# Side-chain swaps in a minibinder against SecB

The target was the preprotein translocase subunit SecB from Gammaproteobacteria.

Target sequence: MPTDLEKALSALTVHEIRLRRANIQLVDELEPVELKNQSMEVQGLRRIGKIKEISLKEGEEDWWEYNFFYTAGVRLVDKEKAGEPAVEIQATFNALYRSREKLESGPLKSFSDEHVGYHVWPYWREYVQSTCMRMGVAPIRIPLYRVSGKGD

Starting binder sequence: NEIERDAERIVRRYENDPNVDVRARKRGNEWEVVIRIRRGGREIIIRIKLFNLDGRDDDDELVIPLPRGRPRPADGDDPDDFWIEYEEEDDR

The predicted pose of the binder on its target:
């Protein structure tokens, strides 16, 4: 019998990854050289937010589209200050998939937990790299997406 | 909440189009918008369901540490071989 993930994998085809919105901040006191000479804690954010299920009926065909809102973030925090991050980059992506069938929440949850982040990650890594260049700060290198040994 | 605001925006997009009947309703933790478009004797029905996965809320922010990595030593010509390490070693 197919698992929830297997059901989603057999139905979903990636259509597009789009940037939906972003928030970018560099505090006024930071100069680029300071990142090399200060101890900063890196904090990350990864979250699946809302999902839009779009179904369309025209004539004889039904089809479904699933738009996953995926948010990734990174921020640099001075370990000796309890306050606002020195650098923060946060972006929400739309991961759009087409489906031949309607999917229930179980398959959608499994897919979002195991695949949506993986599909978004190259776009996130590129976004951070290019944004650091625009800000004049040393690149924050986002690691490759880890495919968990647990499958979570 | 964000899902409700999204549903309201969709309704406003179509509410003044005489060829479109748009309705939204809340169903449990979900919002559903149904858009019926009538053009030239044809009808297109678009259903948009807006929801969060169980136990998650758009207002929650999760801080998940990235794997520890370190910038390359002074001769940093191999960027793809390193994980980024962002904490200072404490004995220096």
């Amino acid at each position: 019998m197919p698992t929830d993930l297997e059901k989603a994998l057999s139905a979903l085809t990636v259509h597009e990854i789009r940037l939906r919105r972003a928030n970018i901040q560099l505090v006024d006191e930071l100069e680029p050289v300071e990142l090399k000479n200060q101890s900063m804690e890196v904090q990350g954010l990864r979250r699946i937010g809302k999902i839009k299920e779009i179904s369309l009926k025209e004539g004889e065909e039904d089809w479904w589209e699933y738009n996953f809102f995926y948010t990734a973030g990174v921020r640099l925090v001075d370990k000796e200050k309890a306050g606002e991050p020195a650098v923060e980059i946060q972006a929400t992506f739309n991961a759009l998939y087409r489906s031949r069938e309607k999917l229930e929440s179980g398959p959608l949850k499994s897919f979002s937990d195991e695949h949506v982040g993986y599909h978004v990650w190259p776009y996130w890594r590129e976004y951070v790299q290019s944004t650091c260049m625009r800000m004049g700060v040393a690149p924050i290198r986002i690691p490759l997406y880890r495919v968990s040994g647990k499958g979570d | 909440n964000e899902i409700e605001r999204d549903a309201e925006r969709i309704v406003r997009r179509y509410e003044n189009d005489p060829n479109v009947d748009v309705r939204a309703r809340k169903r449990g933790n979900e919002w559903e918008v149904v858009i019926r478009i009538r053009r030239g004797g044809r009808e297109i029905i678009i259903r948009i369901k807006l929801f969060n996965l169980d136990g998650r809320d758009d207002d929650d922010e999760l801080v998940i540490p990235l794997p520890r990595g370190r910038p390359r030593p002074a001769d940093g010509d191999d960027p793809d071989d390193f994980w980024i390490e962002y904490e200072e070693e404490d004995d220096r």

Every structure and outcome described here was predicted by computer rather than measured.

## Round 1: I48K and I84Q

The starting binder had no reliable placement on SecB, so neither I48, in its third strand, nor I84, in a loop, had assignable contacts. The double swap ranked lower. It also lacked a dependable pose, leaving no contacts to explain the drop.

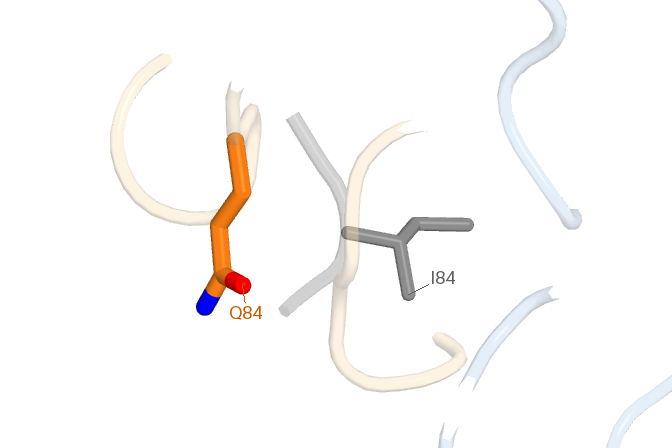
I84Q, with the old side chain gray and the new one orange; target residues, blue in close-ups, are too distant to appear here. Dashes in these pictures mark polar contacts in a single prediction; the discussion ignores those that don't recur across predictions.

## Round 2: I48K

The strand swap was then made alone in the unplaced starting design. The calculation disfavored it, and the pose stayed uncertain. Lysine may suit this strand less well than a β-branched, hydrophobic isoleucine.

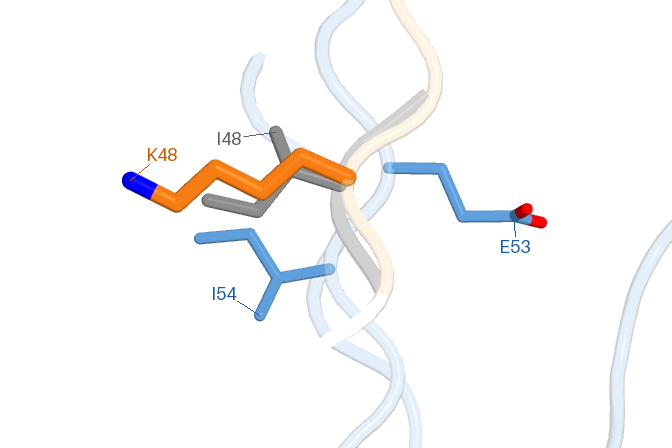
I48K beside target E53 and I54.

## Round 3: E2W, P79Q and Y86M

These swaps changed E2 in the binder's first helix and its loop residues P79 and Y86, none with a defined partner. The ranking was essentially unchanged. No convincing pose emerged, and the starting sequence remained the working design.

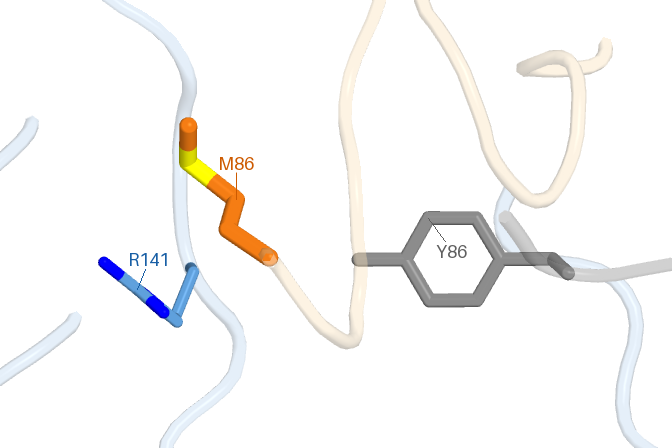
Y86M near target R141.

## Round 4: I64W, P65D and E88W

Binder loop residues I64, P65 and E88 likewise had no established contacts. Replacing them was computed to be strongly favorable, and this variant became the working design.

A defined interface appeared. W64 lay against target strand residues Q43 to L45, G73 to R75, E88 and Q90, where the glycines probably left room for a broad indole ring. D65 made a main-chain hydrogen bond with target G44, perhaps helped by gaining the amide hydrogen that proline lacks. Binder W88 contacted target W121, P143 and R146 and hydrogen-bonded to the L144 backbone. This round alone could not apportion the credit.

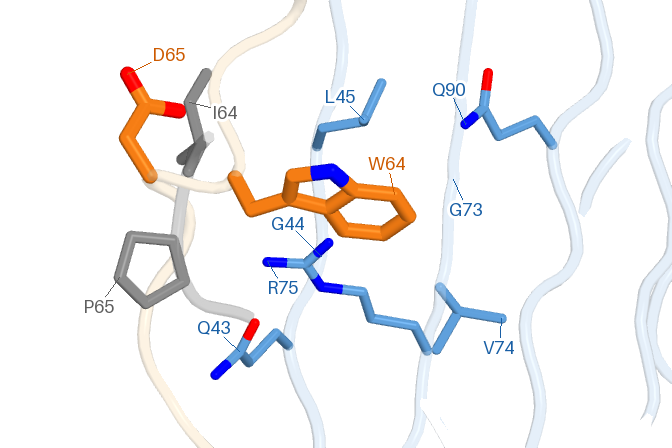
I64W and P65D with target Q43 to L45, G73 to R75 and Q90.

## Round 5: E43D

E43, in the binder's third strand, only grazed target K57. Shortening it was computed to be about neutral, and the swap was not kept. Aspartate preserved both the charge and the marginal contact, which probably explains the indifference.

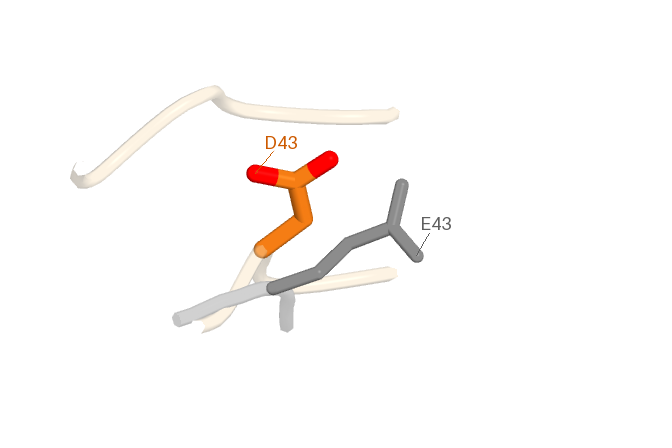
E43D, with no target residue near enough to show.

## Round 6: I44G, I46N and I48A

Along the same strand, I44 rested on target L56 and E58, I46 on L56, and I48 on K52 and I54. The variant ranked far lower and could no longer be placed reliably. Together, the isoleucines probably supplied hydrophobic packing and kept the strand extended.

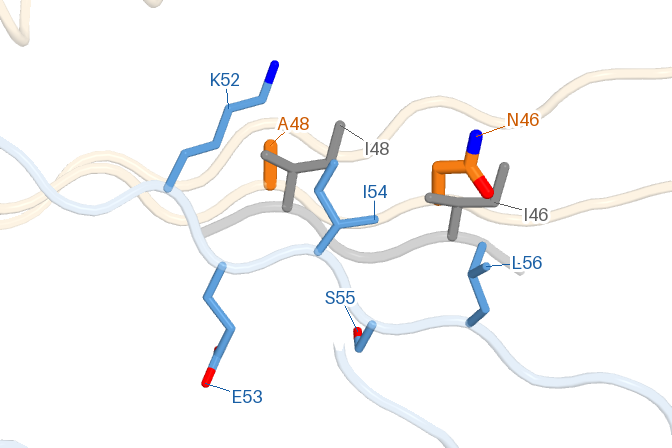
I48A and I46N opposite target K52 to L56.

## Round 7: G69P, P71I and W88F

Among the binder's loop residues, G69 shared a backbone hydrogen bond with target V42, P71 touched M40, and W88 engaged W121, P143, L144 and R146. The calculation disfavored this set.

P69 still touched target V42 but lost the bond, as might be expected of proline. I71 had no stable partner, and F88 met target G44 and W121 without bonding to L144. Binder L66 also lost its bond to target G44. Any of these losses could have mattered.

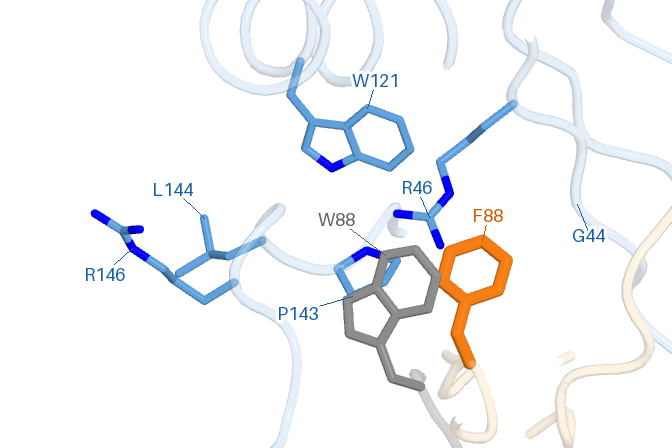
W88F among target G44, R46, W121, P143, L144 and R146.

## Round 8: D60Y, R68H and I84D

Binder loop residue D60 hydrogen-bonded through its backbone to target R47, while R68 lay against E41 and Q43. Binder I84 occupied a hydrophobic patch of target L35, L76, A138 and I140, pairing its backbone with P139 and R141. The swaps were computed to be strongly unfavorable.

The pose moved: Y60 only brushed target R47, H68 made a backbone hydrogen bond to K79, and D84 held no lasting contact. A charge facing that patch is a plausible cause, though it was not tested alone.

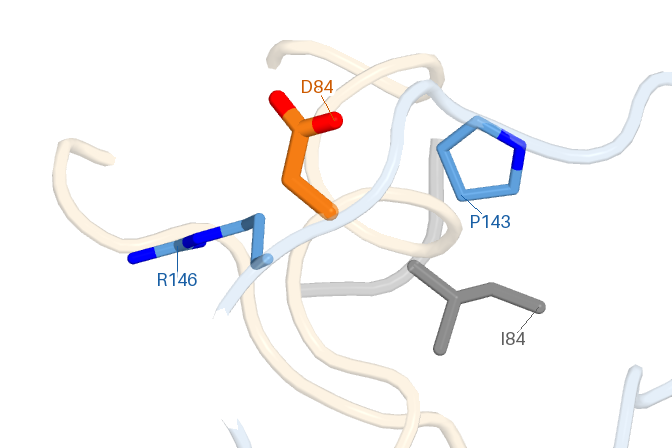
I84D with target P143 and R146.

## Round 9: K49A and I84M

Binder strand residue K49 packed against target E53 and paired with its backbone, but sat near the like charge of target K102. I84 occupied the hydrophobic patch. This pair ranked higher and was carried forward.

A49 kept the backbone bond, while M84 touched target L76 and I140 and stayed paired with P139 and R141. Binder R42 gained a salt bridge to target E58. Relief of charge repulsion may have helped, but methionine's share could not be separated.

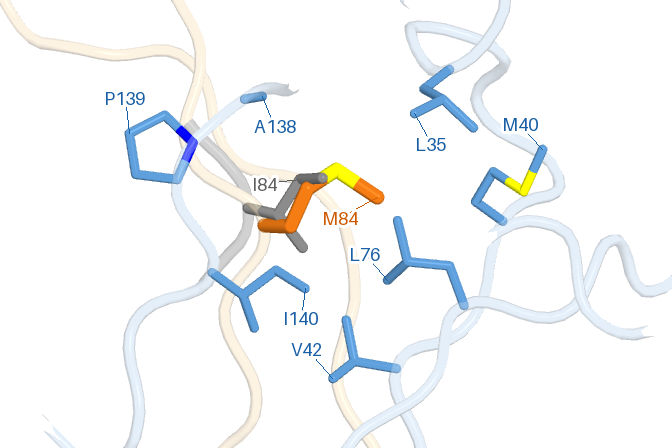
I84M among target L35, M40, V42, L76 and A138 to I140.

## Round 10: R42K and A49S

In the binder's strand, R42 formed that new salt bridge and A49 paired with target E53. The swaps were disfavored by the calculation. S49 retained the backbone bond, whereas K42 had no persistent contact, suggesting that arginine's reach and forked charged group mattered.

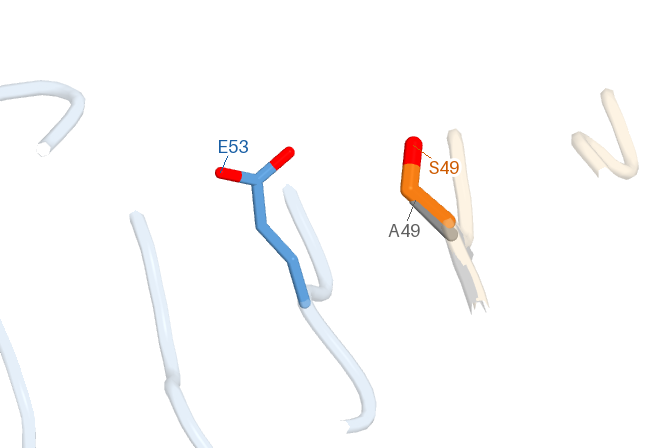
A49S beside target E53.

## Round 11: W64L and M84I

Binder W64 covered the target surface around G44 and G73, and M84 touched L76 and I140. The ranking fell sharply. I84 reproduced methionine's contacts, but L64 merely skimmed target Q43 and G44, and binder D6 and D58 lost interactions. The missing aromatic ring was the likelier cause.

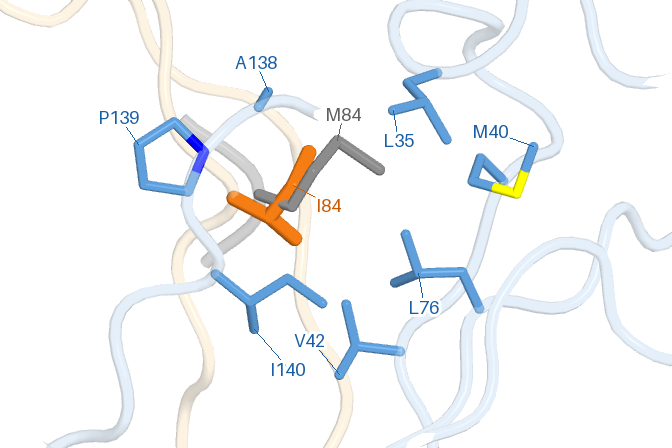
M84I among target L35, M40, V42, L76 and A138 to I140.

## Round 12: W64I

Binder W64, spread across those same target strands, was returned to isoleucine on its own. The calculation strongly disfavored the reversal, and no trustworthy pose remained. This isolated the importance of W64: a smaller aliphatic side chain apparently could not cover that surface.

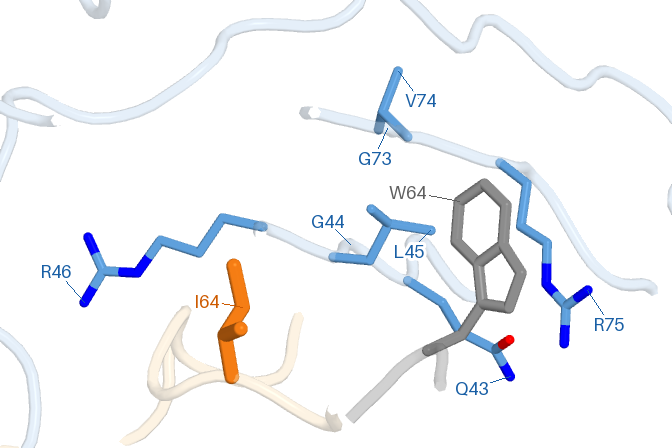
W64I against target Q43 to R46 and G73 to R75.

## Round 13: I48M

Binder I48 leaned on target K52. Methionine there ranked far lower. It still touched K52, but binder D6 lost its salt bridge to that lysine, and D58 lost contacts with target G49 and K50. Isoleucine's branched shape may help position the surrounding binder.

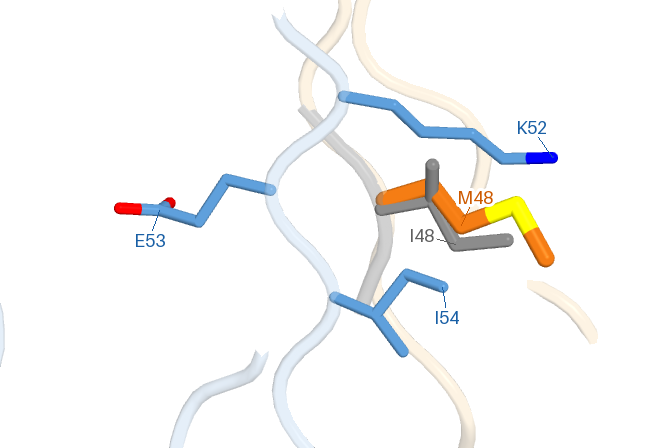
I48M alongside target K52, E53 and I54.

## Round 14: G69A and D80S

Binder loop residue G69 paired with the backbone of target V42, and D80 formed a salt bridge with target K36. The result was computed to be unfavorable. A69, like proline earlier, touched V42 without the hydrogen bond, and S80 had no steady partner. Lost glycine flexibility or lost charge pairing could account for it.

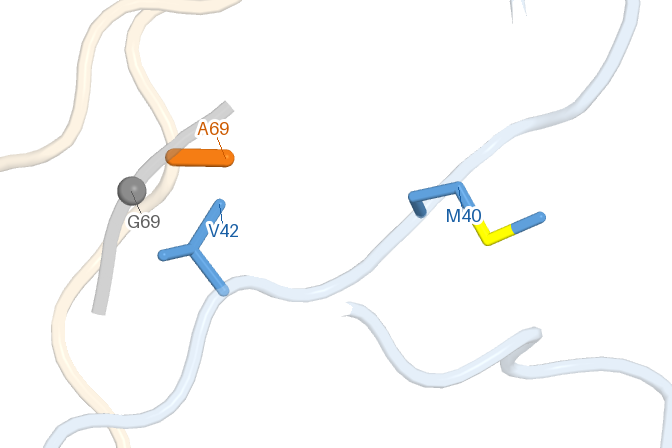
G69A near target M40 and V42.

## Round 15: L66D

Binder loop residue L66 lay across target G44, L45 and R46, with a backbone bond to G44. The calculation favored aspartate, which entered the working design.

D66 itself only grazed target Q43, but the pose rearranged. Binder M84 now paired with the backbone of target V42, replacing binder G69, while Y86 paired with target M40 and W64 gained Q90. Binder P71 and F82 lost packing contacts. The benefit probably came from this new loop arrangement rather than from any contact of the aspartate.

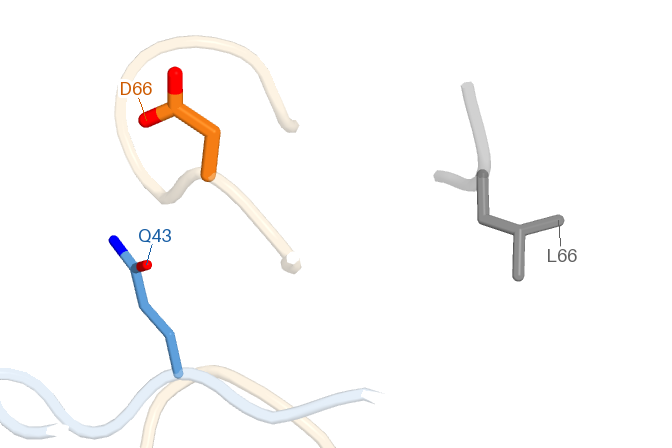
L66D near target Q43.

## Round 16: D58N

Binder loop residue D58 sat against target G49 and K50, hydrogen-bonding with R47 and the K50 backbone. Its neutral counterpart was computed to be strongly unfavorable. N58 hardly reached those residues, and binder D6 lost its salt bridge to target K52. Negative charge seems to suit this basic stretch.

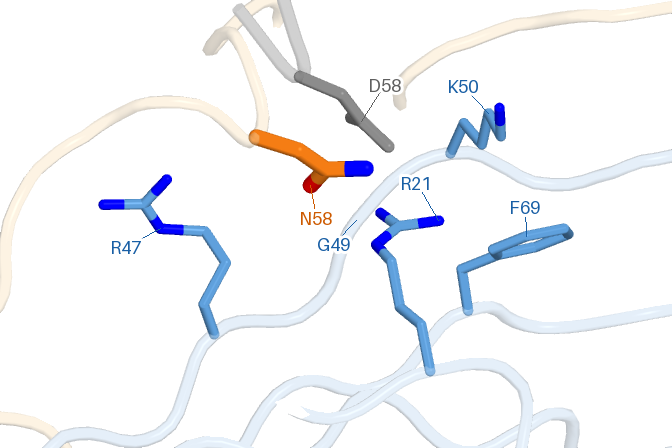
D58N with target R21, R47, G49, K50 and F69.

## Round 17: I48F and D80E

Binder I48 now made only glancing contact with target E53 and I54, and D80 had no regular partner. The pair ranked far lower.

F48 packed against target K52 and I54, while E80 stayed unengaged. Some contacts formed elsewhere, but binder I3, D6 and P67 lost theirs with target K50, K52 and Q43, respectively. The ring may have displaced the binder's helix, although its effect was not isolated.

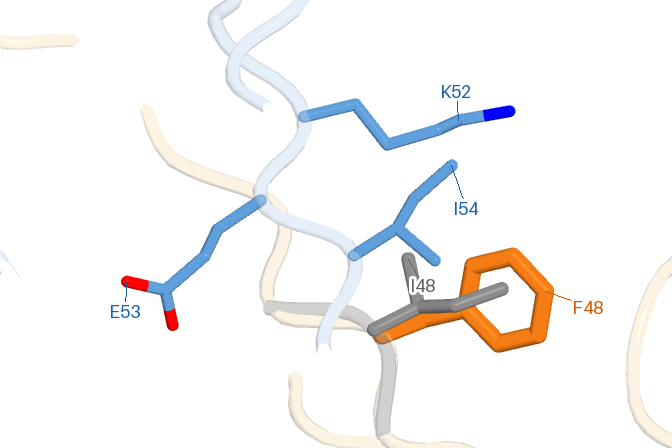
I48F alongside target K52, E53 and I54.

## The final design

The best design came from round 15 and carried K49A, I64W, P65D, L66D, I84M and E88W. It ranked far higher than the start, with a confidently predicted interface.

Final binder sequence: NEIERDAERIVRRYENDPNVDVRARKRGNEWEVVIRIRRGGREIIIRIALFNLDGRDDDDELVWDDPRGRPRPADGDDPDDFWMEYEWEDDR

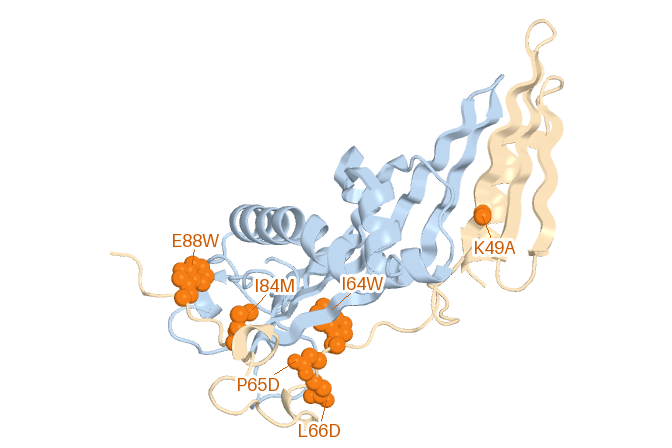
The final complex, with SecB pale blue, the binder pale orange and side chains that differ from the start as orange spheres.

## What SecB wants from a binder

The predictions favor tryptophan at binder position 64, covering the target strands around G44 and G73. They also favor backbone pairing of binder residues 45, 47, 49 and 51 with target K57, S55, E53 and I51. In that binder strand, isoleucine was preferred at 48 over every alternative tried. Support for R42, I44, I46 and A49 came only from combined swaps.

Acidic side chains suit the target's basic stretch from R47 to K52. The evidence is clearest for binder D58, while E2 and D6 formed modelled salt bridges there.

Aspartate was favored over leucine at binder position 66. In the resulting pose, M84 and Y86 paired with the backbones of target V42 and M40. The aromatic Y86 and W88 covered the hydrophobic surface around target L35 and A138, though neither was swapped in that arrangement.

The predictions argue against shrinking binder W64, neutralizing D58 or stripping the strand's isoleucines. They also caution against seemingly mild hydrophobic replacements for I48, which can keep a local contact while costing others across the interface.